Redesigning a nanobody against an HxlR-type protein

The target is an HTH hxlR-type domain-containing protein from Bacteroidota, or possibly one domain of it: MKTTISCPLHYTMSLIGTKWKPLVLFHLLDGPLRSGVLQKKVPEISNKMFTQTVRELEKDGLVARKVYPVVPPKVEYKLTSRGLSLKDILKGLDQWGENDLKQ

The starting nanobody is: QVQLQESGGGLVQAGGSLRLSCTYSGQTELIDGLGWFRQAPGKERETVATIRTITDSTQYADAVKGRFTISRDNAKDTVYLEMNSLKPEDTAVYYCASSTSTLFSFNPDNWGQGTQVTVSS

This is the structural model for those sequences.
Amino acid sequence: MKTTISCPLHYTMSLIGTKWKPLVLFHLLDGPLRSGVLQKKVPEISNKMFTQTVRELEKDGLVARKVYPVVPPKVEYKLTSRGLSLKDILKGLDQWGENDLKQ
Amino acid sequence: QVQLQESGGGLVQAGGSLRLSCTYSGQTELIDGLGWFRQAPGKERETVATIRTITDSTQYADAVKGRFTISRDNAKDTVYLEMNSLKPEDTAVYYCASSTSTLFSFNPDNWGQGTQVTVSS
């Protein structure tokens, strides 16, 4: 896939640089979540955008999907080791936002 | 539904210390924040301290800063309030609460039954 990468930050943004991806990743930092619970933690995301977001994160190896063979089917998402390596970055973004909102 | 149960309240002399505990259960994956609130007789319930579950970021009411510490132990599904240098004005029923909010507006969805803290002069 040809993408003109100008610097390592550009590469990072090619993986997580949408509105929804960092939010989904952030809410998985404490462990796996049921699909419906994860979607609820990202208010205003549509079903279509949620599905697309988790699919792209899975394709890029940041999120893993687990389907439990129960009735009704139970779907969970979790961070992979690669996804978890973003922990300090995601928490840093959140902390910056928290501090800025206080001003 | 989230269930919350406080413990550790009691009678303590001014200047003393007390540790409150709150165990949470049920749909705990919905929790984004936990907090302690208090209500003295004849007064409105007020925020004491809050903690966000993912980041452990904390906030404190001005009246308790430097004296109280909120913390949690995720392995035990428990949130704590360490209260030091207690004053008679800290006398209140202390409530544990949980929230599904991801922003600074801590809007409790669930409440515990409360535990009495009495600080004698």

Residues are numbered sequentially along each chain, not by an antibody scheme. The site is mostly helical. On the target, Phe26, His27 and Leu29 form a largely nonpolar patch beside the loop residue Asp30. Val37 and Lys41 make up a second area, and a third runs from Lys91 through the acidic Asp94 and Glu98 to Leu101 and Lys102.

The nanobody begins with CDR1 against the target's Val37 and Lys41, CDR2 across the nonpolar patch and the acidic pair, and CDR3 on Leu101. All structures and binding effects here are computed, and however reasonable they look, none has been measured. Each design is made from, and compared with, the best one so far, called the working design.

1. T53N and I54W, both in CDR2, send computed binding sharply down. The binder's Thr53 only grazes the target's Asp30, but Ile54 rests on Phe26, His27, Leu29 and Asp30, and hydrogen-bonds through its backbone to Lys91. The variant has no reliable docked structure. Tryptophan may fit this patch poorly, though the two replacements cannot be separated.

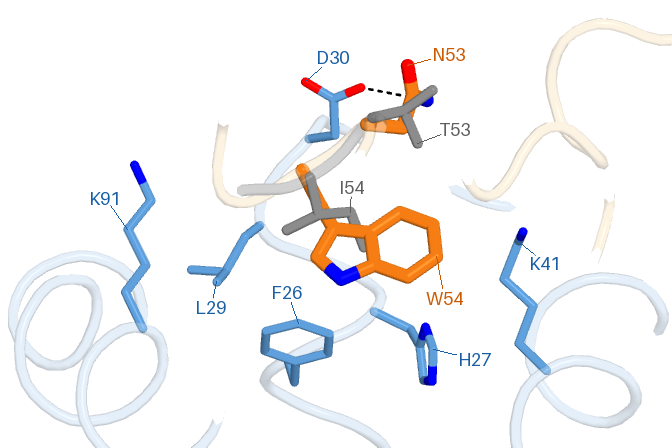
T53N and I54W near the target's Phe26, His27, Leu29 and Asp30, with old side chains gray, new ones orange and target residues blue. Throughout, dashed lines are the polar contacts of just the one model drawn; some don't hold up in repeat predictions, and the text doesn't count them.

2. T102P, in CDR3, is predicted to be helpful. Threonine makes no lasting contact, whereas the proline ring lies against the target's Lys41 and Pro43. That added packing, perhaps with a stiffer loop, seems to outweigh a lost salt bridge between the binder's framework Arg72 and the target's Asp30. This becomes the working design.

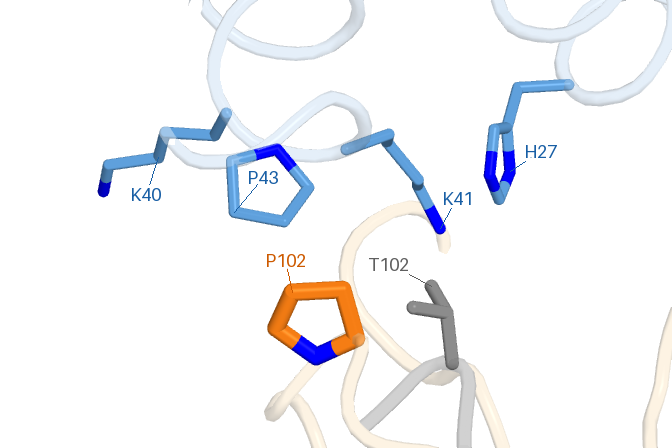
T102P with the target's Lys40, Lys41 and Pro43.

3. With D32W in CDR1, the modelled interaction gets much weaker. The binder gives up a salt bridge to the target's Lys41, and the tryptophan settles on Phe26 and His27. The nanobody shifts, gaining contacts that include the Arg72 salt bridge, but its Glu29 and Leu30 leave the target's Val37 and its Ile54 leaves His27. The large ring apparently disrupts more than it adds.

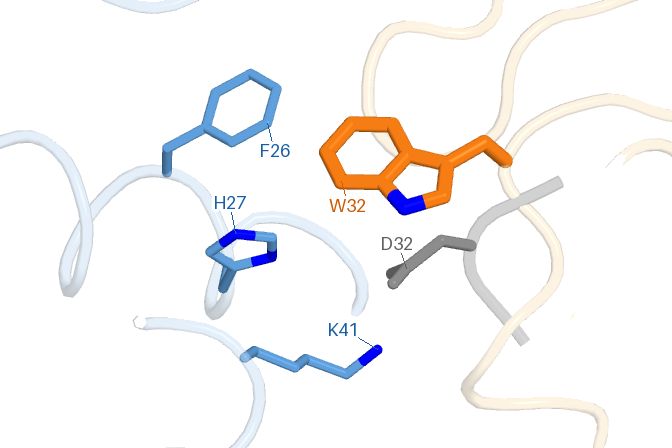
D32W with the target's Phe26, His27 and Lys41.

4. P102V, in CDR3, is inferior by the score. Valine does not keep proline's packing on the target's Lys41 and Pro43. The binder also loses the hydrogen bond from Ile54 to the target's Lys91 and the packing of Phe104 on Glu98. Since valine is nonpolar too, proline's shape or backbone restraint is probably what counts.

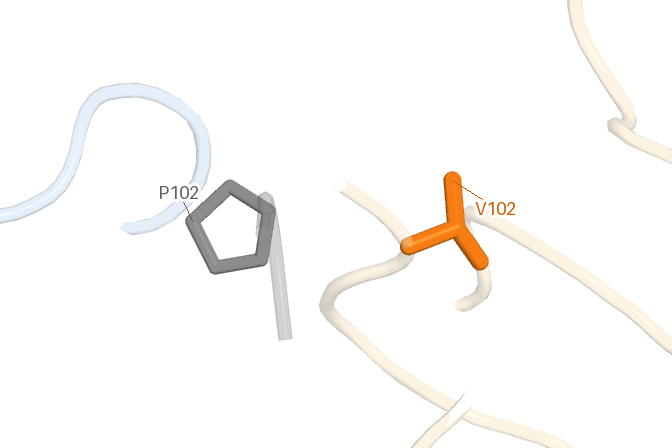
P102V, with the earlier binder overlaid on the new pose.

5. Computed binding goes down with L30V in CDR1. The shorter side chain no longer rests on the target's Val37, and the binder's Glu29 loses its contacts with Val37 and Lys41. Binder residues 30, 32 and 100 find new contacts with that lysine, but these do not seem to make up for the lost nonpolar packing.

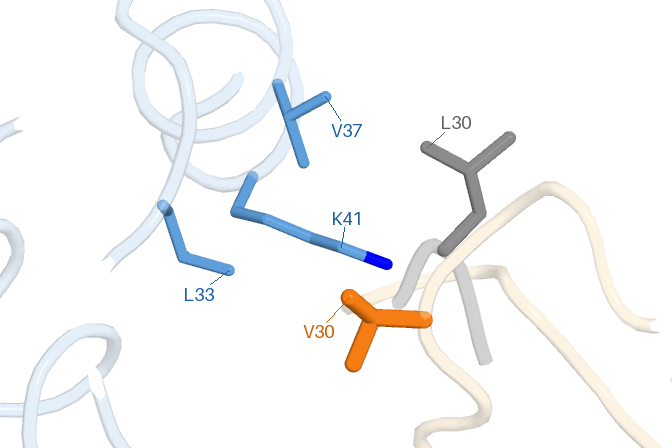
L30V with the target's Leu33, Val37 and Lys41.

6. The CDR2 pair T53Q and S57D is predicted to be harmful. The binder's position 53 stays at the fringe of the target's Asp30. At 57, a serine that hydrogen-bonds to the target's Glu98 gives way to a negative charge close to both Asp94 and Glu98, and the binder's Phe104 slips off Glu98. Repulsion is a likely cause, though neither replacement is tested alone.

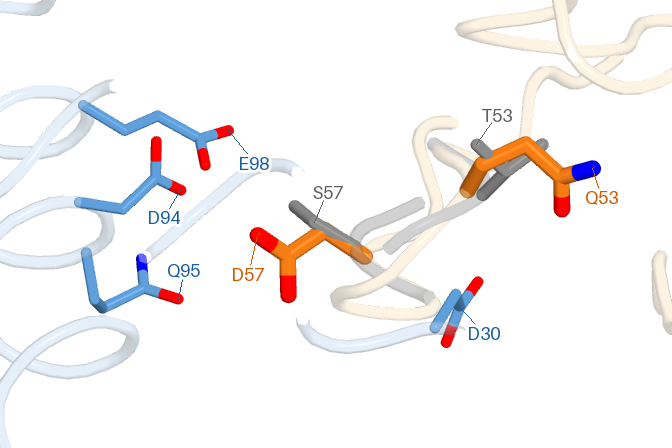
T53Q and S57D with the target's Asp30, Asp94, Gln95 and Glu98.

7. I31E, in CDR1, weakens the modelled interaction. Both isoleucine and glutamate merely brush the target's Lys41, so the new charge earns no salt bridge. Over in CDR3, Pro102 loses the target's Pro43 and Phe104 loses Leu101. The local contacts do not explain why.

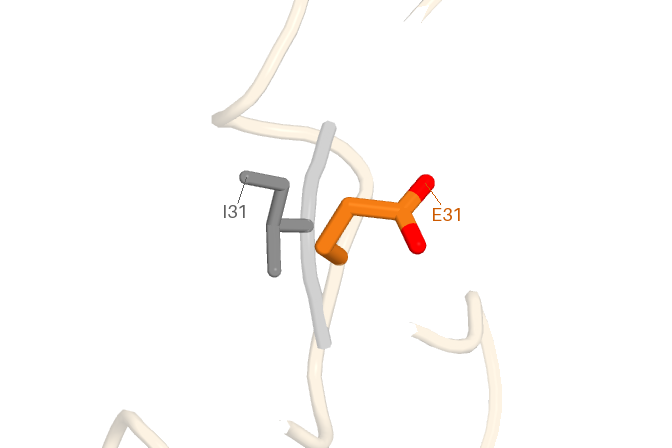
The I31E replacement in the binder.

8. Combining E29Q in CDR1 with I54A in CDR2 lowers computed binding. Glutamine keeps glutamate's contacts with the target's Val37 and Lys41, adds packing on Leu33, and hydrogen-bonds to the backbone of Pro32 and Arg34. Alanine retains only Phe26 from isoleucine's broad footprint. The binder's Thr55 picks up the target's Lys91 and Arg72 regains Asp30, while Ser57 lets go of Glu98. The poorly covered patch may be the problem, but the pair leaves that open.

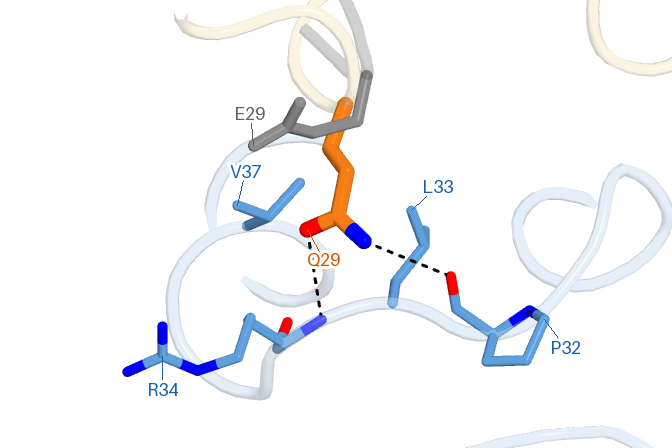
E29Q with the target's Pro32, Leu33, Arg34 and Val37.

9. D56G, in CDR2, is predicted to be harmless, scoring about level with the working design. Neither residue has a persistent target contact, which probably explains the tolerance. The binder's Phe104 gains packing on the target's Lys102 without clear benefit, and the replacement is not kept.

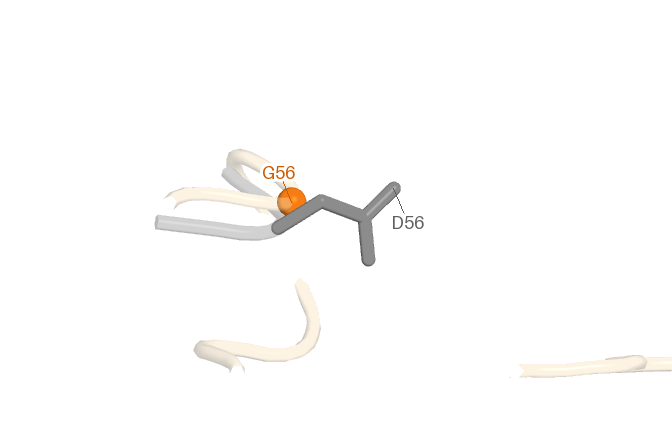
The D56G replacement in the binder.

10. For R52F in CDR2, computed binding falls steeply. The binder's arginine forms salt bridges with the target's Asp94 and Glu98, and with phenylalanine there is no dependable pose. An uncharged ring cannot pair with either acid, which suggests that these bridges anchor the interface.

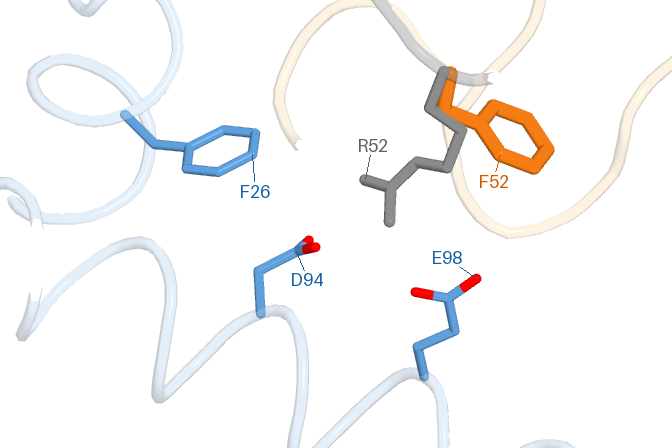
R52F overlaid on the earlier design's pose, with the target's Phe26, Asp94 and Glu98.

11. Q59P, also in CDR2, is far inferior by the score. Glutamine only skims the target's Glu98 and Lys102, and proline makes no stable contact. So small a loss does not account for the result. Proline may instead disturb the binder's own backbone.

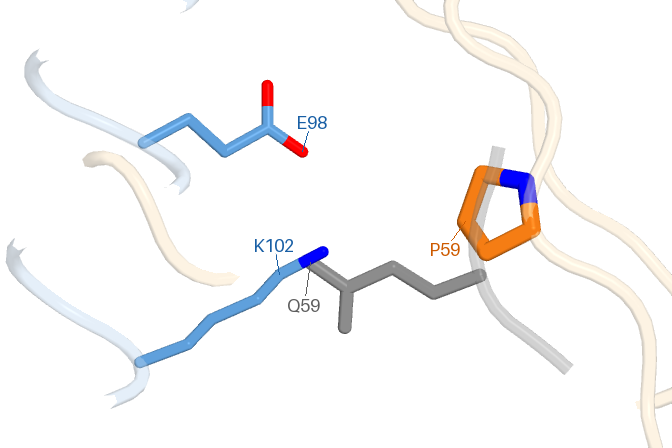
Q59P with the target's Glu98 and Lys102.

12. E29I, in CDR1, makes the modelled interaction weaker. Glutamate packs on the target's Val37 and hydrogen-bonds through its backbone to Lys41, while isoleucine just grazes Asp30, Pro32 and Leu33. Glutamine kept the original contacts in design 8, so a long, flexible, polar side chain seems to suit this spot, charged or not.

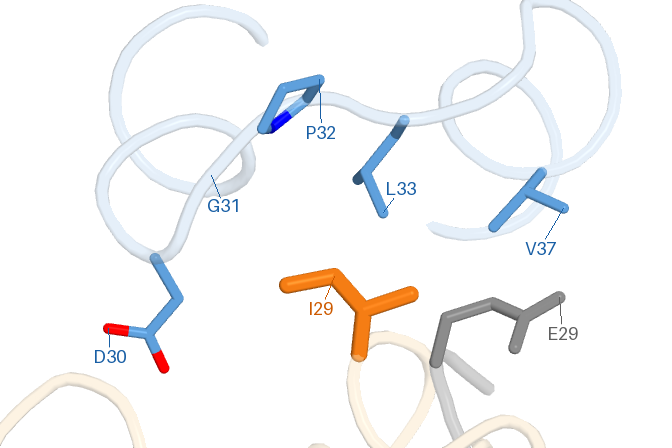
E29I with the target's Asp30, Pro32, Leu33 and Val37.

13. With D32N in CDR1 and F104Y in CDR3, computed binding goes up sharply. Asparagine trades the salt bridge to the target's Lys41 for a hydrogen bond. Tyrosine preserves phenylalanine's packing on the target's Glu98 and Leu101 and adds a hydrogen bond to Glu98, a natural partner for its hydroxyl. The target's Asp30 also gains a backbone hydrogen bond with the binder's Ile54 and recovers its salt bridge with Arg72. Neither replacement can claim the gain alone, and both enter the working design.

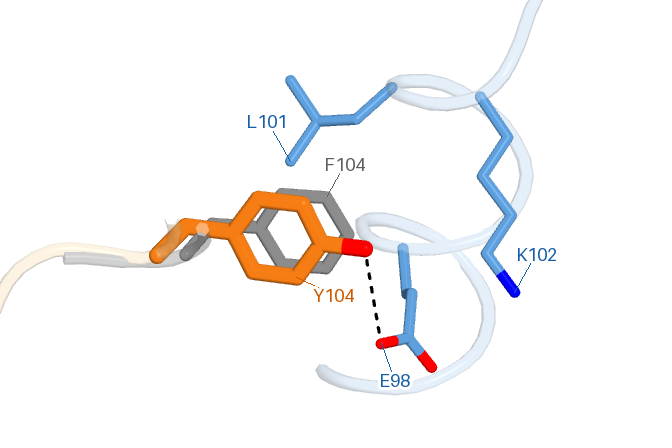
F104Y with the target's Glu98, Leu101 and Lys102.

14. L30V and N32K, together in CDR1, are predicted to be very harmful. The working design's Leu30 packs on the target's Val37 and its Asn32 hydrogen-bonds to Lys41, but the variant cannot be placed with confidence. L30V already lowered the score in design 5, and a lysine facing the target's Lys41 plausibly adds repulsion.

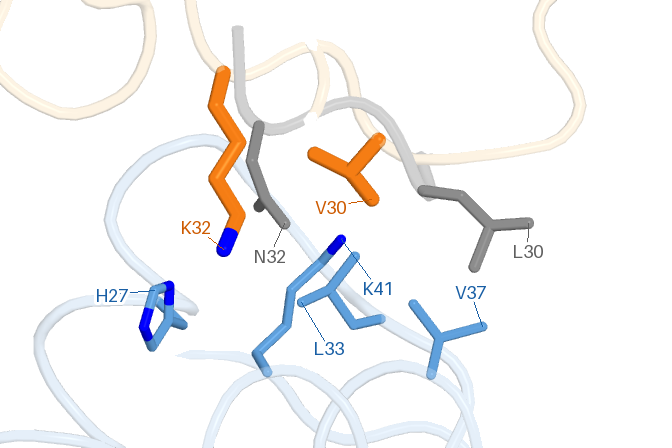
L30V and N32K with the target's His27, Leu33, Val37 and Lys41.

15. The CDR2 replacements R52K and S57E leave the modelled interaction far weaker. No convincing pose emerges to preserve arginine's bridges to the target's Asp94 and Glu98, or serine's hydrogen bond to Glu98. Lysine keeps the charge but lacks arginine's broad, forked tip, and glutamate would put an acid beside two others. Either could be responsible.

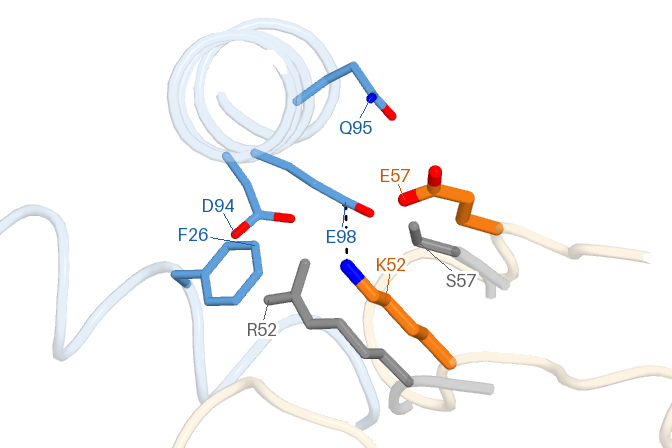
R52K and S57E with the target's Phe26, Asp94, Gln95 and Glu98.

16. I54E, in CDR2, drives computed binding far down. Glutamate still lies on the target's Phe26 and His27, but loses isoleucine's packing on Leu29 and Asp30 and its backbone hydrogen bonds to Asp30 and Lys91. A negative charge seems ill suited to a nonpolar patch with an aspartate at its edge.

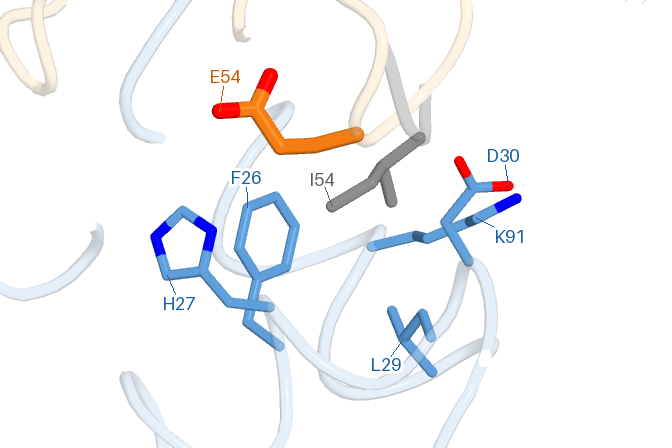
I54E with the target's Phe26, His27, Leu29, Asp30 and Lys91.

17. By the score, Y104P in CDR3 is inferior. Proline holds on to the target's Leu101 but loses both the packing and the hydrogen bond that tyrosine makes with Glu98. Its small ring presumably cannot span the two residues.

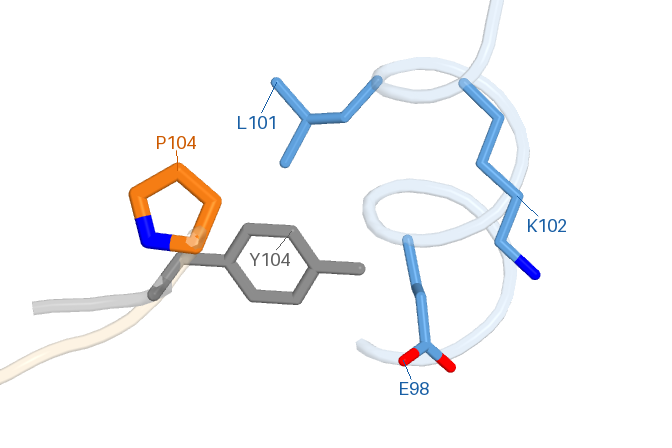
Y104P with the target's Glu98, Leu101 and Lys102.

18. Pairing L30V in CDR1 with Y104M in CDR3 brings computed binding down. This time valine stays on the target's Val37, and methionine covers Glu98 and Leu101 but lacks tyrosine's hydrogen bond. That missing bond may matter, although L30V was unfavorable by itself in design 5 and could share the cost.

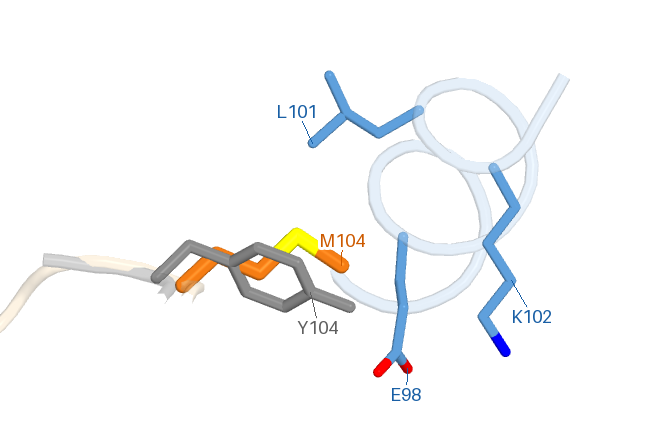
Y104M with the target's Glu98, Leu101 and Lys102.

The best overall is design 13, which carries T102P, D32N and F104Y. It has a confidently modelled interface and is predicted to bind far better than the starting nanobody.

Its sequence is: QVQLQESGGGLVQAGGSLRLSCTYSGQTELINGLGWFRQAPGKERETVATIRTITDSTQYADAVKGRFTISRDNAKDTVYLEMNSLKPEDTAVYYCASSTSPLYSFNPDNWGQGTQVTVSS

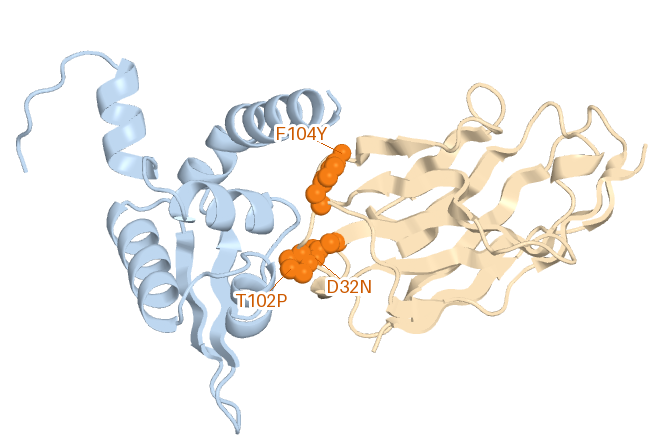
The whole final complex, with the target pale blue, the binder pale orange and side chains that differ from the start as orange spheres.

The predictions favor a binder anchored through CDR2, with arginine at 52 bridging the target's Asp94 and Glu98, and a medium-sized nonpolar residue such as isoleucine at 54 covering Phe26, His27 and Leu29. A neutral hydrogen bonder such as serine suits binder position 57, beside the target's Glu98.

In CDR1, they favor a long polar side chain at 29 and leucine at 30 against the target's Val37, with a compact polar residue such as asparagine at 32 to meet Lys41. In CDR3, they favor proline at 102 on the target's Lys41 and Pro43, and tyrosine at 104 spanning Glu98 and Leu101, though the gain with tyrosine is seen only alongside D32N.

On the binder, the predictions argue against glutamate at 31 or 54, tryptophan at 32, phenylalanine at 52, and proline at 59 or 104. Less certainly, since these appear only in pairs, they also discourage alanine or tryptophan at 54, lysine at 32 or 52, and an acid at 57 facing the target's own acidic residues.